An exposed leucine, approached by two different helices of the starting binder, lay at the centre of this site on the putative catalytic core domain of an archaeal MazG NTP pyrophosphohydrolase.

Target sequence: MTDRARGVDDWMAHSGQQGLTDEGTPNGSWETMMCRVARFHHKHDFANPVNNGHDMGYRLALMLEELGELASAITKGKPKEEAAEELADVFILTLGNALAMKVDLEAEFHKKMDRIMTREAKRGNLGIRVTEYTGTD

The starting design was a 63-residue, three-helix minibinder: MSFFELLAAYFSSSSSGDRKELKREMKETLEEMAKELRAALEMSGNKKGLEKLEKAEKTIDDV

A model of the two together, with the target as the first chain:
Amino acid sequence: MTDRARGVDDWMAHSGQQGLTDEGTPNGSWETMMCRVARFHHKHDFANPVNNGHDMGYRLALMLEELGELASAITKGKPKEEAAEELADVFILTLGNALAMKVDLEAEFHKKMDRIMTREAKRGNLGIRVTEYTGTD
Amino acid sequence: MSFFELLAAYFSSSSSGDRKELKREMKETLEEMAKELRAALEMSGNKKGLEKLEKAEKTIDDV
Repeated sequence: MTDRARGVDDWMAHSGQQGLTDEGTPNGSWETMMCRVARFHHKHDFANPVNNGHDMGYRLALMLEELGELASAITKGKPKEEAAEELADVFILTLGNALAMKVDLEAEFHKKMDRIMTREAKRGNLGIRVTEYTGTD
Repeated sequence: MSFFELLAAYFSSSSSGDRKELKREMKETLEEMAKELRAALEMSGNKKGLEKLEKAEKTIDDV
């Protein structure tokens, strides 16, 4: 679990060891996406404290800005492609947060999905019971 | 409920939803998050974070 709680340098090294590049590698794997974001952070030296690129207060402000852009694209009825770009920006920022925090986000994603799939089943059953079962709801 | 859970619920349930209502609820959620983040950044003295948040607040106003 901690072996994937990597920062920029560790993901860059992993990418080289696995032969992962921006070219010819299918998108869609956690490793590929993390390596691409790590290369982006490396290119701009975001981990350097003078750039604030890994300060989480700064990154949370960036997240809010992108969420605002996504919301605006949706509420103003912009083309689907434009909204998809804003959604991708939010996702890239999220992967970058994992680098800044040195968190194993893939593991946390799966842990969370396991938990919410259990809750989703209970909520669905509860709604069904409310319409038919008793009168206590 | 997290912002992302709220967003998913509105998109999954709102095929005929009122765009005005969606806009209002999303904007209010973002405003609440910005208010909480501003308080945290002020308490920690994070000046560069506050400068970036100011831009985010203007974007939220335009939602």

That leucine, the target's Leu64, belonged to a largely nonpolar helical face running from Gly57 to Thr75, bordered by the charged Asp55, Glu65, Glu69 and Lys76. All structures and effects on binding came from a computer model, not from measurement. Each candidate was built on the best design so far, called the template, and compared with it.

The first candidate changed the binder's Leu53 to Arg, where the leucine had only grazed the target's Ala61 and Leu64. The replacement was predicted to be tolerated, with no gain, and was not kept. Arginine still brushed Ala61, suggesting a position peripheral enough for a charge to reach solvent.

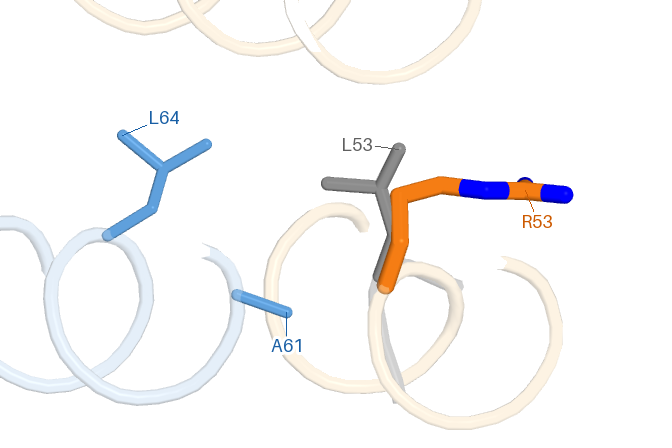
Leu53 to Arg near the target's Ala61 and Leu64, with the old side chain gray, the new one orange and target residues blue. In every panel, a dashed line is a polar contact in that particular model; only those that persist from model to model count as bonds in the text.

Ser12 to Ala and Lys48 to Phe came together. The serine had no lasting target contact, and the lysine lay against the target's Asn52. This candidate was a better predicted binder and became the template. Ala12 stayed off the interface, while Phe48 kept the Asn52 contact. A ring may cover that edge better than a flexible lysine, and alanine may steady the first helix, but their contributions were not separated.

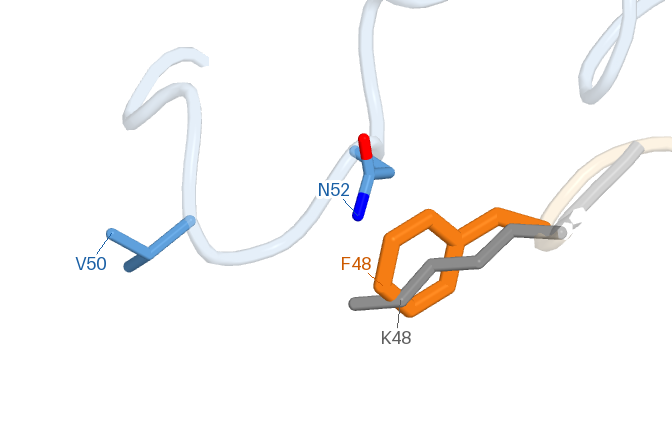
Lys48 to Phe beside the target's Val50 and Asn52.

Ala34 to Leu enlarged a residue in the binder's second helix that scarcely reached the target's Leu64. Predicted binding was essentially unchanged, and the template stood. Both the new leucine and the binder's Ile60 now rested on Leu64, so extra contact with this already covered residue apparently added little.

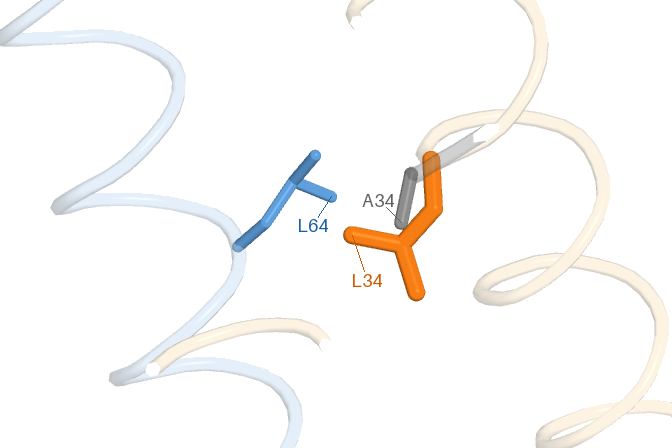
Ala34 to Leu next to the target's Leu64.

Phe11 to Ile altered a first-helix residue that leaned on the target's Ile74. It was predicted to be advantageous and was carried forward. Isoleucine made only glancing contact with Ile74, so the contacts did not explain the gain. Possibly the smaller side chain let its neighbours settle better.

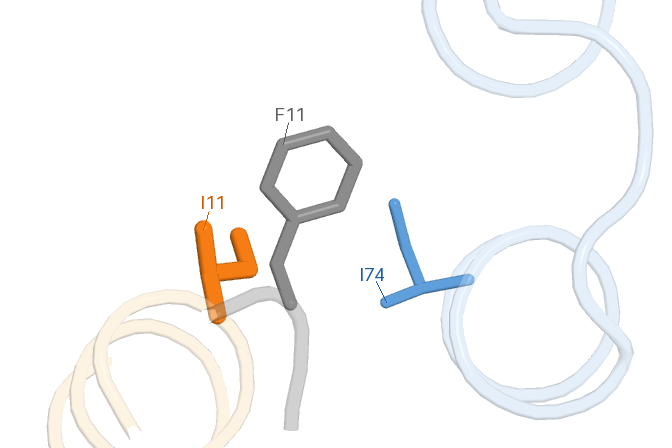
Phe11 to Ile beside the target's Ile74.

The next candidate combined Met33 to Arg, Leu37 to Gly, Leu53 to Gly and Ala56 to Lys. All four original residues met the target's Leu64, Leu53 only faintly. Leu37 also covered the target's Leu60 and Ala61, and Ala56 its Glu65. The set was predicted to be severely damaging and was dropped. No reliable bound arrangement emerged, plausibly because two charges entered the nonpolar centre while two glycines removed packing and loosened the helices.

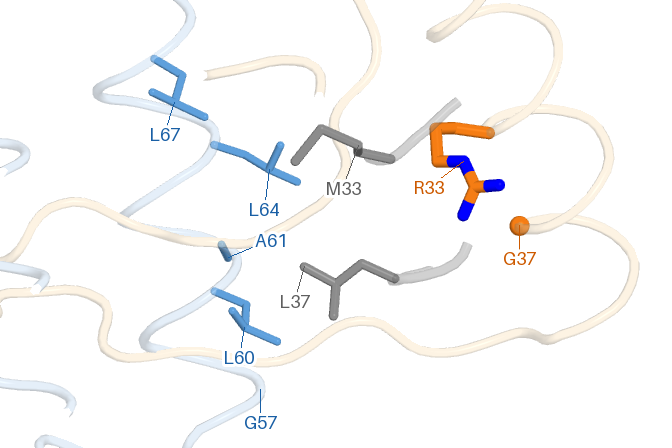
Leu37 to Gly and Met33 to Arg, laid onto the earlier design's pose, near the target's Leu60, Ala61 and Leu64.

Phe3 to His, Leu30 to Met, Leu53 to Trp and Val63 to Arg followed. Phe3 had contacted the target's Leu67 and Ala71, Leu30 its Leu67, and Val63 its Gly68 and Ala71, while Leu53 skimmed Ala61 and Leu64. The candidate was far inferior by the score and was set aside. The model could not place it with confidence. Polar groups on both sides of Ala71 may have been costly, though the bulky tryptophan could also have interfered.

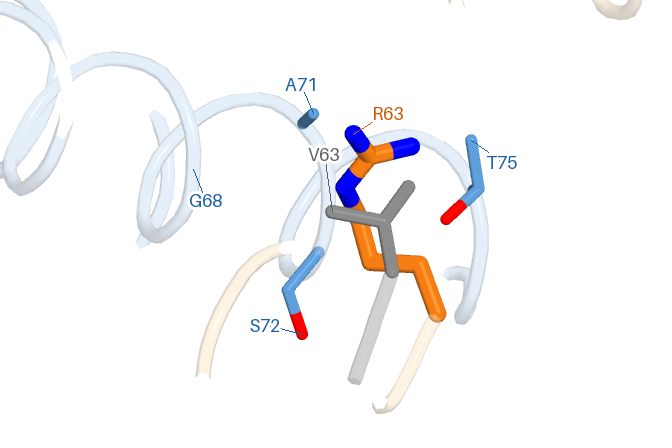
Val63 to Arg near the target's Gly68, Ala71, Ser72 and Thr75.

Another candidate carried Phe3 to Met, Leu41 to Ile, Asn46 to Asp and Ala56 to Gly. In the template, Phe3 sat against the target's Leu67 and Ala71, Leu41 against its Gly57, and Ala56 against its Leu64 and Glu65. Asn46 hydrogen-bonded to the target's Asp55. Together the replacements were predicted to weaken binding greatly, and none was kept. The binding mode was uncertain. An aspartate facing Asp55 would be expected to repel it, and glycine could destabilize the third helix, but neither was tested alone.

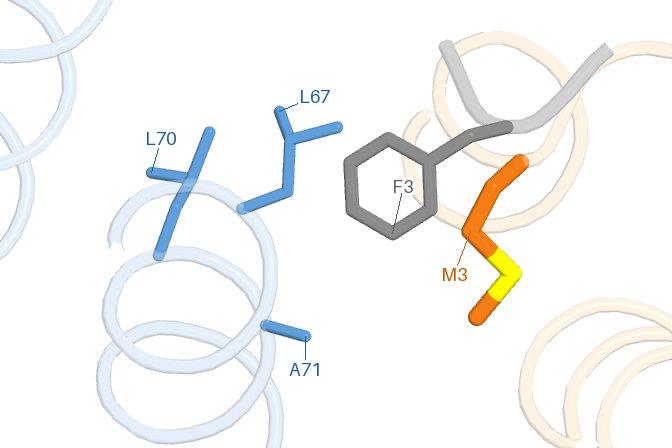
Phe3 to Met, laid onto the earlier design's pose, by the target's Leu67, Leu70 and Ala71.

Phe4 to Tyr was paired with Lys52 to Arg. Phe4 touched the target's Leu67, and Lys52 stretched across its Tyr58, Ala61 and Leu62 to form a salt bridge with Glu65. The pair was predicted to be neutral, leaving the template in place. Arginine reproduced the lysine's contacts, as suits another long, positive side chain. Tyr4 had no steady target contact, hinting that this position contributed little directly.

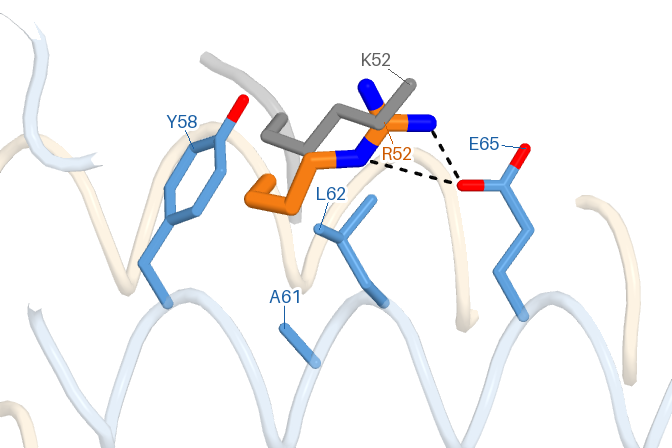
Lys52 to Arg among the target's Tyr58, Ala61, Leu62 and Glu65.

Phe4 to Ile, Ala34 to Leu, Leu53 to Met and Val63 to Leu were all nonpolar exchanges. Phe4 had met the target's Leu67, and Val63 its Gly68 and Ala71. Ala34 and Leu53 had lightly touched Leu64, the latter also Ala61. The result was a much poorer predicted binder and was discarded. Ile4 left the target, Leu34 reached Leu64, Met53 lay on Ala61, and Leu63 shifted to Ala71 and Ser72. The binder's Asp62 also lost its salt bridge to the target's Lys76. Since Leu34 had been harmless alone, a displaced binder tail was one possible cause.

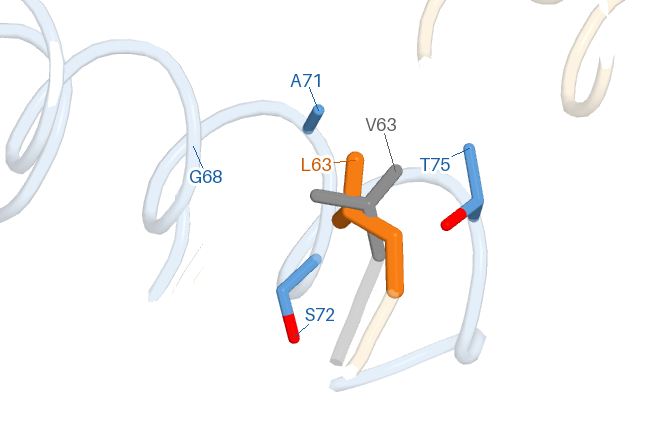
Val63 to Leu near the target's Gly68, Ala71 and Ser72.

Phe3 to Ile and Asp62 to Trp replaced a ring lying on the target's Leu67 and Ala71 and an acid that held its Lys76 by a salt bridge and a backbone hydrogen bond. This candidate was inferior by the score and was not adopted. Ile3 reached only Leu67, and Trp62 kept only the backbone bond. New contacts, from the binder's Leu7 to Ala71 and its Ile60 to Leu64, apparently did not make up for the lost ring, the lost charge pair, or both.

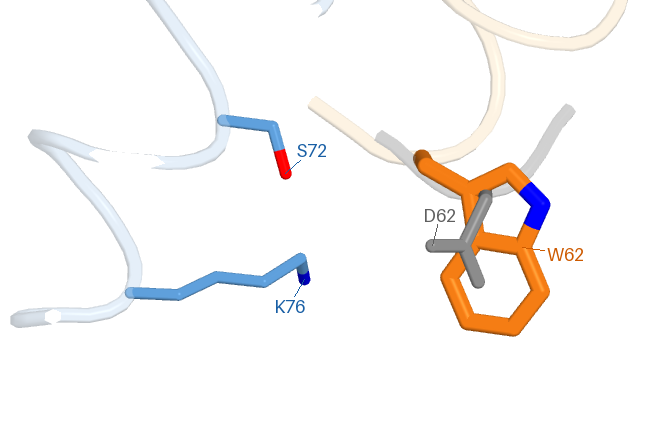
Asp62 to Trp beside the target's Ser72 and Lys76.

Lys23 to Ala, Leu30 to Gln, Leu37 to Val and Val63 to Arg were then combined. Lys23 had touched the target's Thr75, Leu30 its Leu67, Leu37 its Leu60, Ala61 and Leu64, and Val63 its Gly68 and Ala71. Predicted binding fell sharply, and the template was retained. No dependable complex was modelled. Shortening two side chains and making two others polar probably stripped too much cover from the nonpolar face.

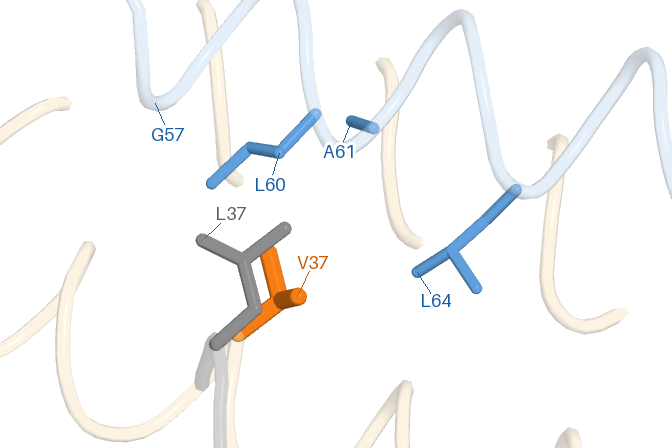
Leu37 to Val facing the target's Gly57, Leu60, Ala61 and Leu64.

Phe3 to His returned alongside Tyr10 to Ser, Asn46 to Tyr and Lys52 to Trp. The original residues engaged, respectively, the target's Leu67 and Ala71, its Ile74 and Thr75, its Asp55, and its Tyr58, Ala61, Leu62 and Glu65. The combination was predicted to be highly damaging and was rejected. Its position on the target was unresolved. Losing nonpolar rings at one end while crowding polar contacts at the other could account for this, though no single replacement could be blamed.

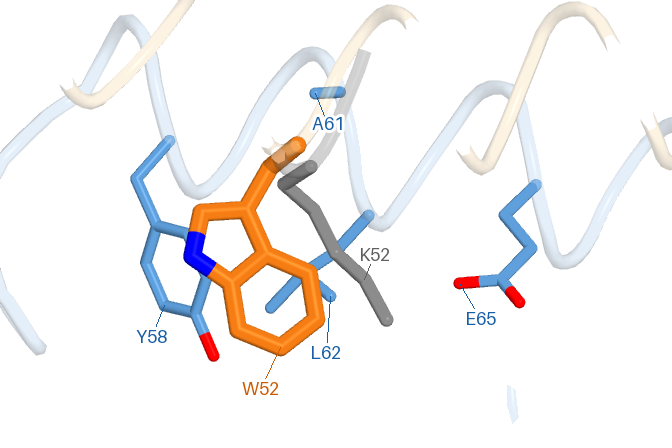
Lys52 to Trp among the target's Tyr58, Ala61, Leu62 and Glu65.

Tyr10 to Phe removed just the hydroxyl from a ring resting on the target's Ile74 and Thr75. The candidate was level with the template by the score and was not taken up. Phenylalanine kept both contacts, suggesting that the hydroxyl was dispensable.

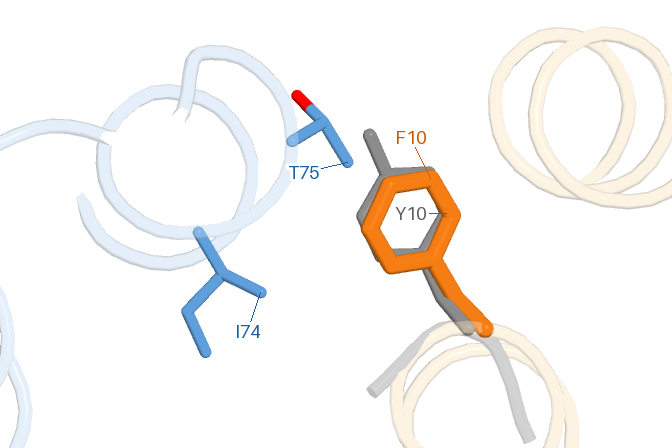
Tyr10 to Phe against the target's Ile74 and Thr75.

Phe48 to Trp enlarged the ring next to the target's Asn52. It was predicted to be tolerated without benefit, so phenylalanine stayed. Tryptophan made the same contact, as might be expected at an open edge with room for bulk but little more to bury.

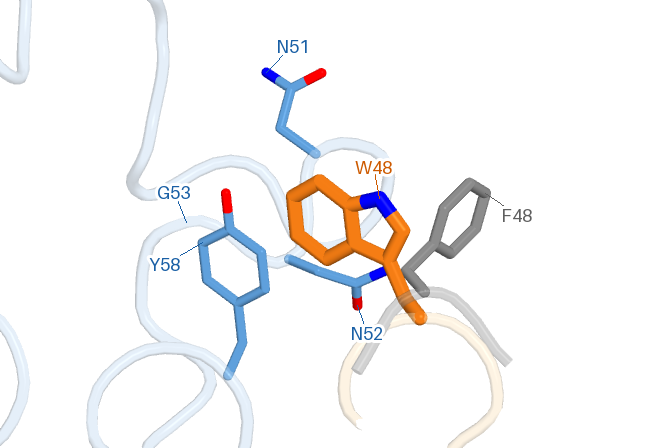
Phe48 to Trp near the target's Asn51, Asn52 and Tyr58.

Gly49 to Ala and Thr59 to Val both fell in the binder's third helix. The glycine had been in marginal contact with the target's Tyr58 and Ala61, and the threonine lay over its Gly68 and Glu69. The pair was predicted to strengthen binding and entered the template. Ala49 nestled against Gly57 and Tyr58, and Val59 kept the threonine's partners. The added methyl may have filled a gap and stiffened the helix, while valine may have avoided burying a hydroxyl. Either or both could have helped.

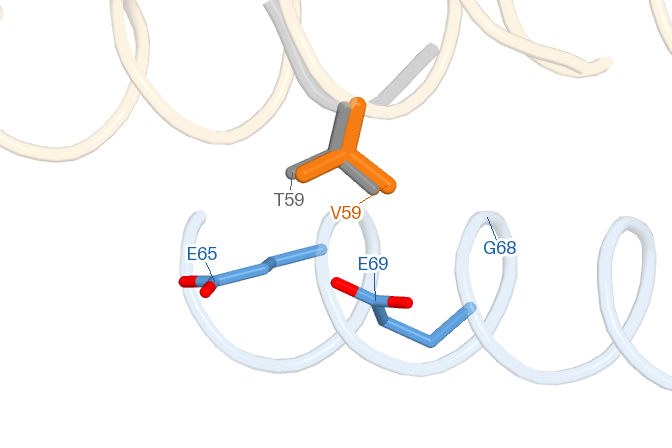
Thr59 to Val over the target's Glu65, Gly68 and Glu69.

Ala8 to Ser, Tyr10 to Phe, Lys52 to Gln and Val63 to Ile were made together. Ala8 had no regular target contact. Tyr10 covered the target's Ile74 and Thr75 and in this template hydrogen-bonded to the Thr75 backbone. Lys52 crossed the target's Tyr58, Ala61 and Leu62 to pair with Glu65, and Val63 met its Gly68 and Ala71. The candidate was superior by the score, and all four replacements were kept. Ser8 stayed clear of the target, Phe10 retained the packing without the hydrogen bond, and Ile63 touched only Gly68. Gln52 preserved the lysine's packing and hydrogen-bonded to Glu65. A neutral amide may be easier to bury there, but the contacts offered no clear explanation.

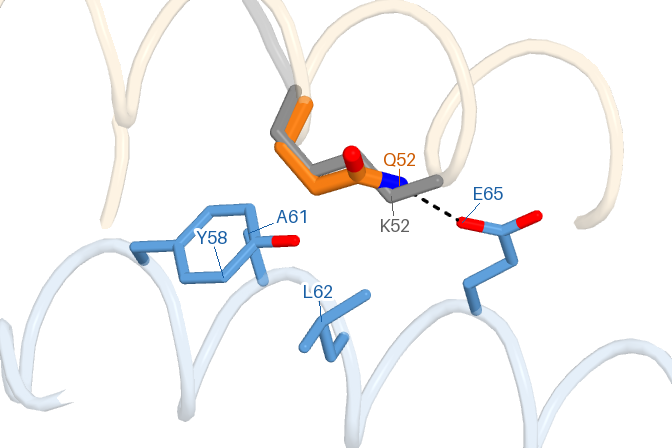
Lys52 to Gln among the target's Tyr58, Ala61, Leu62 and Glu65.

That candidate was the best overall, a far better predicted binder than the starting design, with a confidently modelled interface: MSFFELLSAFIASSSSGDRKELKREMKETLEEMAKELRAALEMSGNKFALEQLEKAEKVIDDI

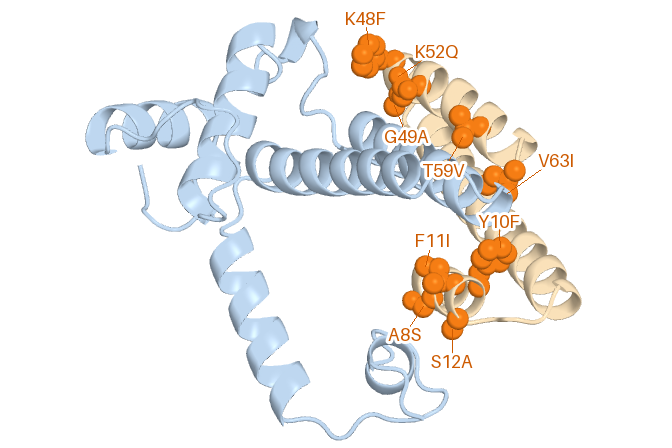
The whole final complex, with the target pale blue, the binder pale orange and side chains that differ from the start as orange spheres.

The predictions favored continuous nonpolar cover along the target helix. The binder's Met33, Leu37 and Ala56 surrounded the target's Leu64, Phe3 and Leu30 covered its Leu67, and Leu7, Phe10 and Ile11 met its Ile74. Compact nonpolar side chains suited the target's glycines, with Ala49 at Gly57 and Val59 and Ile63 at Gly68. At the edge, either phenylalanine or tryptophan served at binder position 48.

On the polar rim, the favored design kept Asn46 facing the target's Asp55 and Asp62 facing its Lys76. Binder position 52 accepted long side chains able to cross the target's Tyr58 and Leu62 and donate a hydrogen bond to Glu65, with no need for a charge.

The predictions disfavored combinations that put charges, polar groups or glycines into the nonpolar centre, replaced Phe3 or broke the salt bridge to the target's Lys76, although these were never tested singly. Extra bulk at binder positions 34 and 48 brought no predicted benefit, and position 11 favored isoleucine over the larger phenylalanine.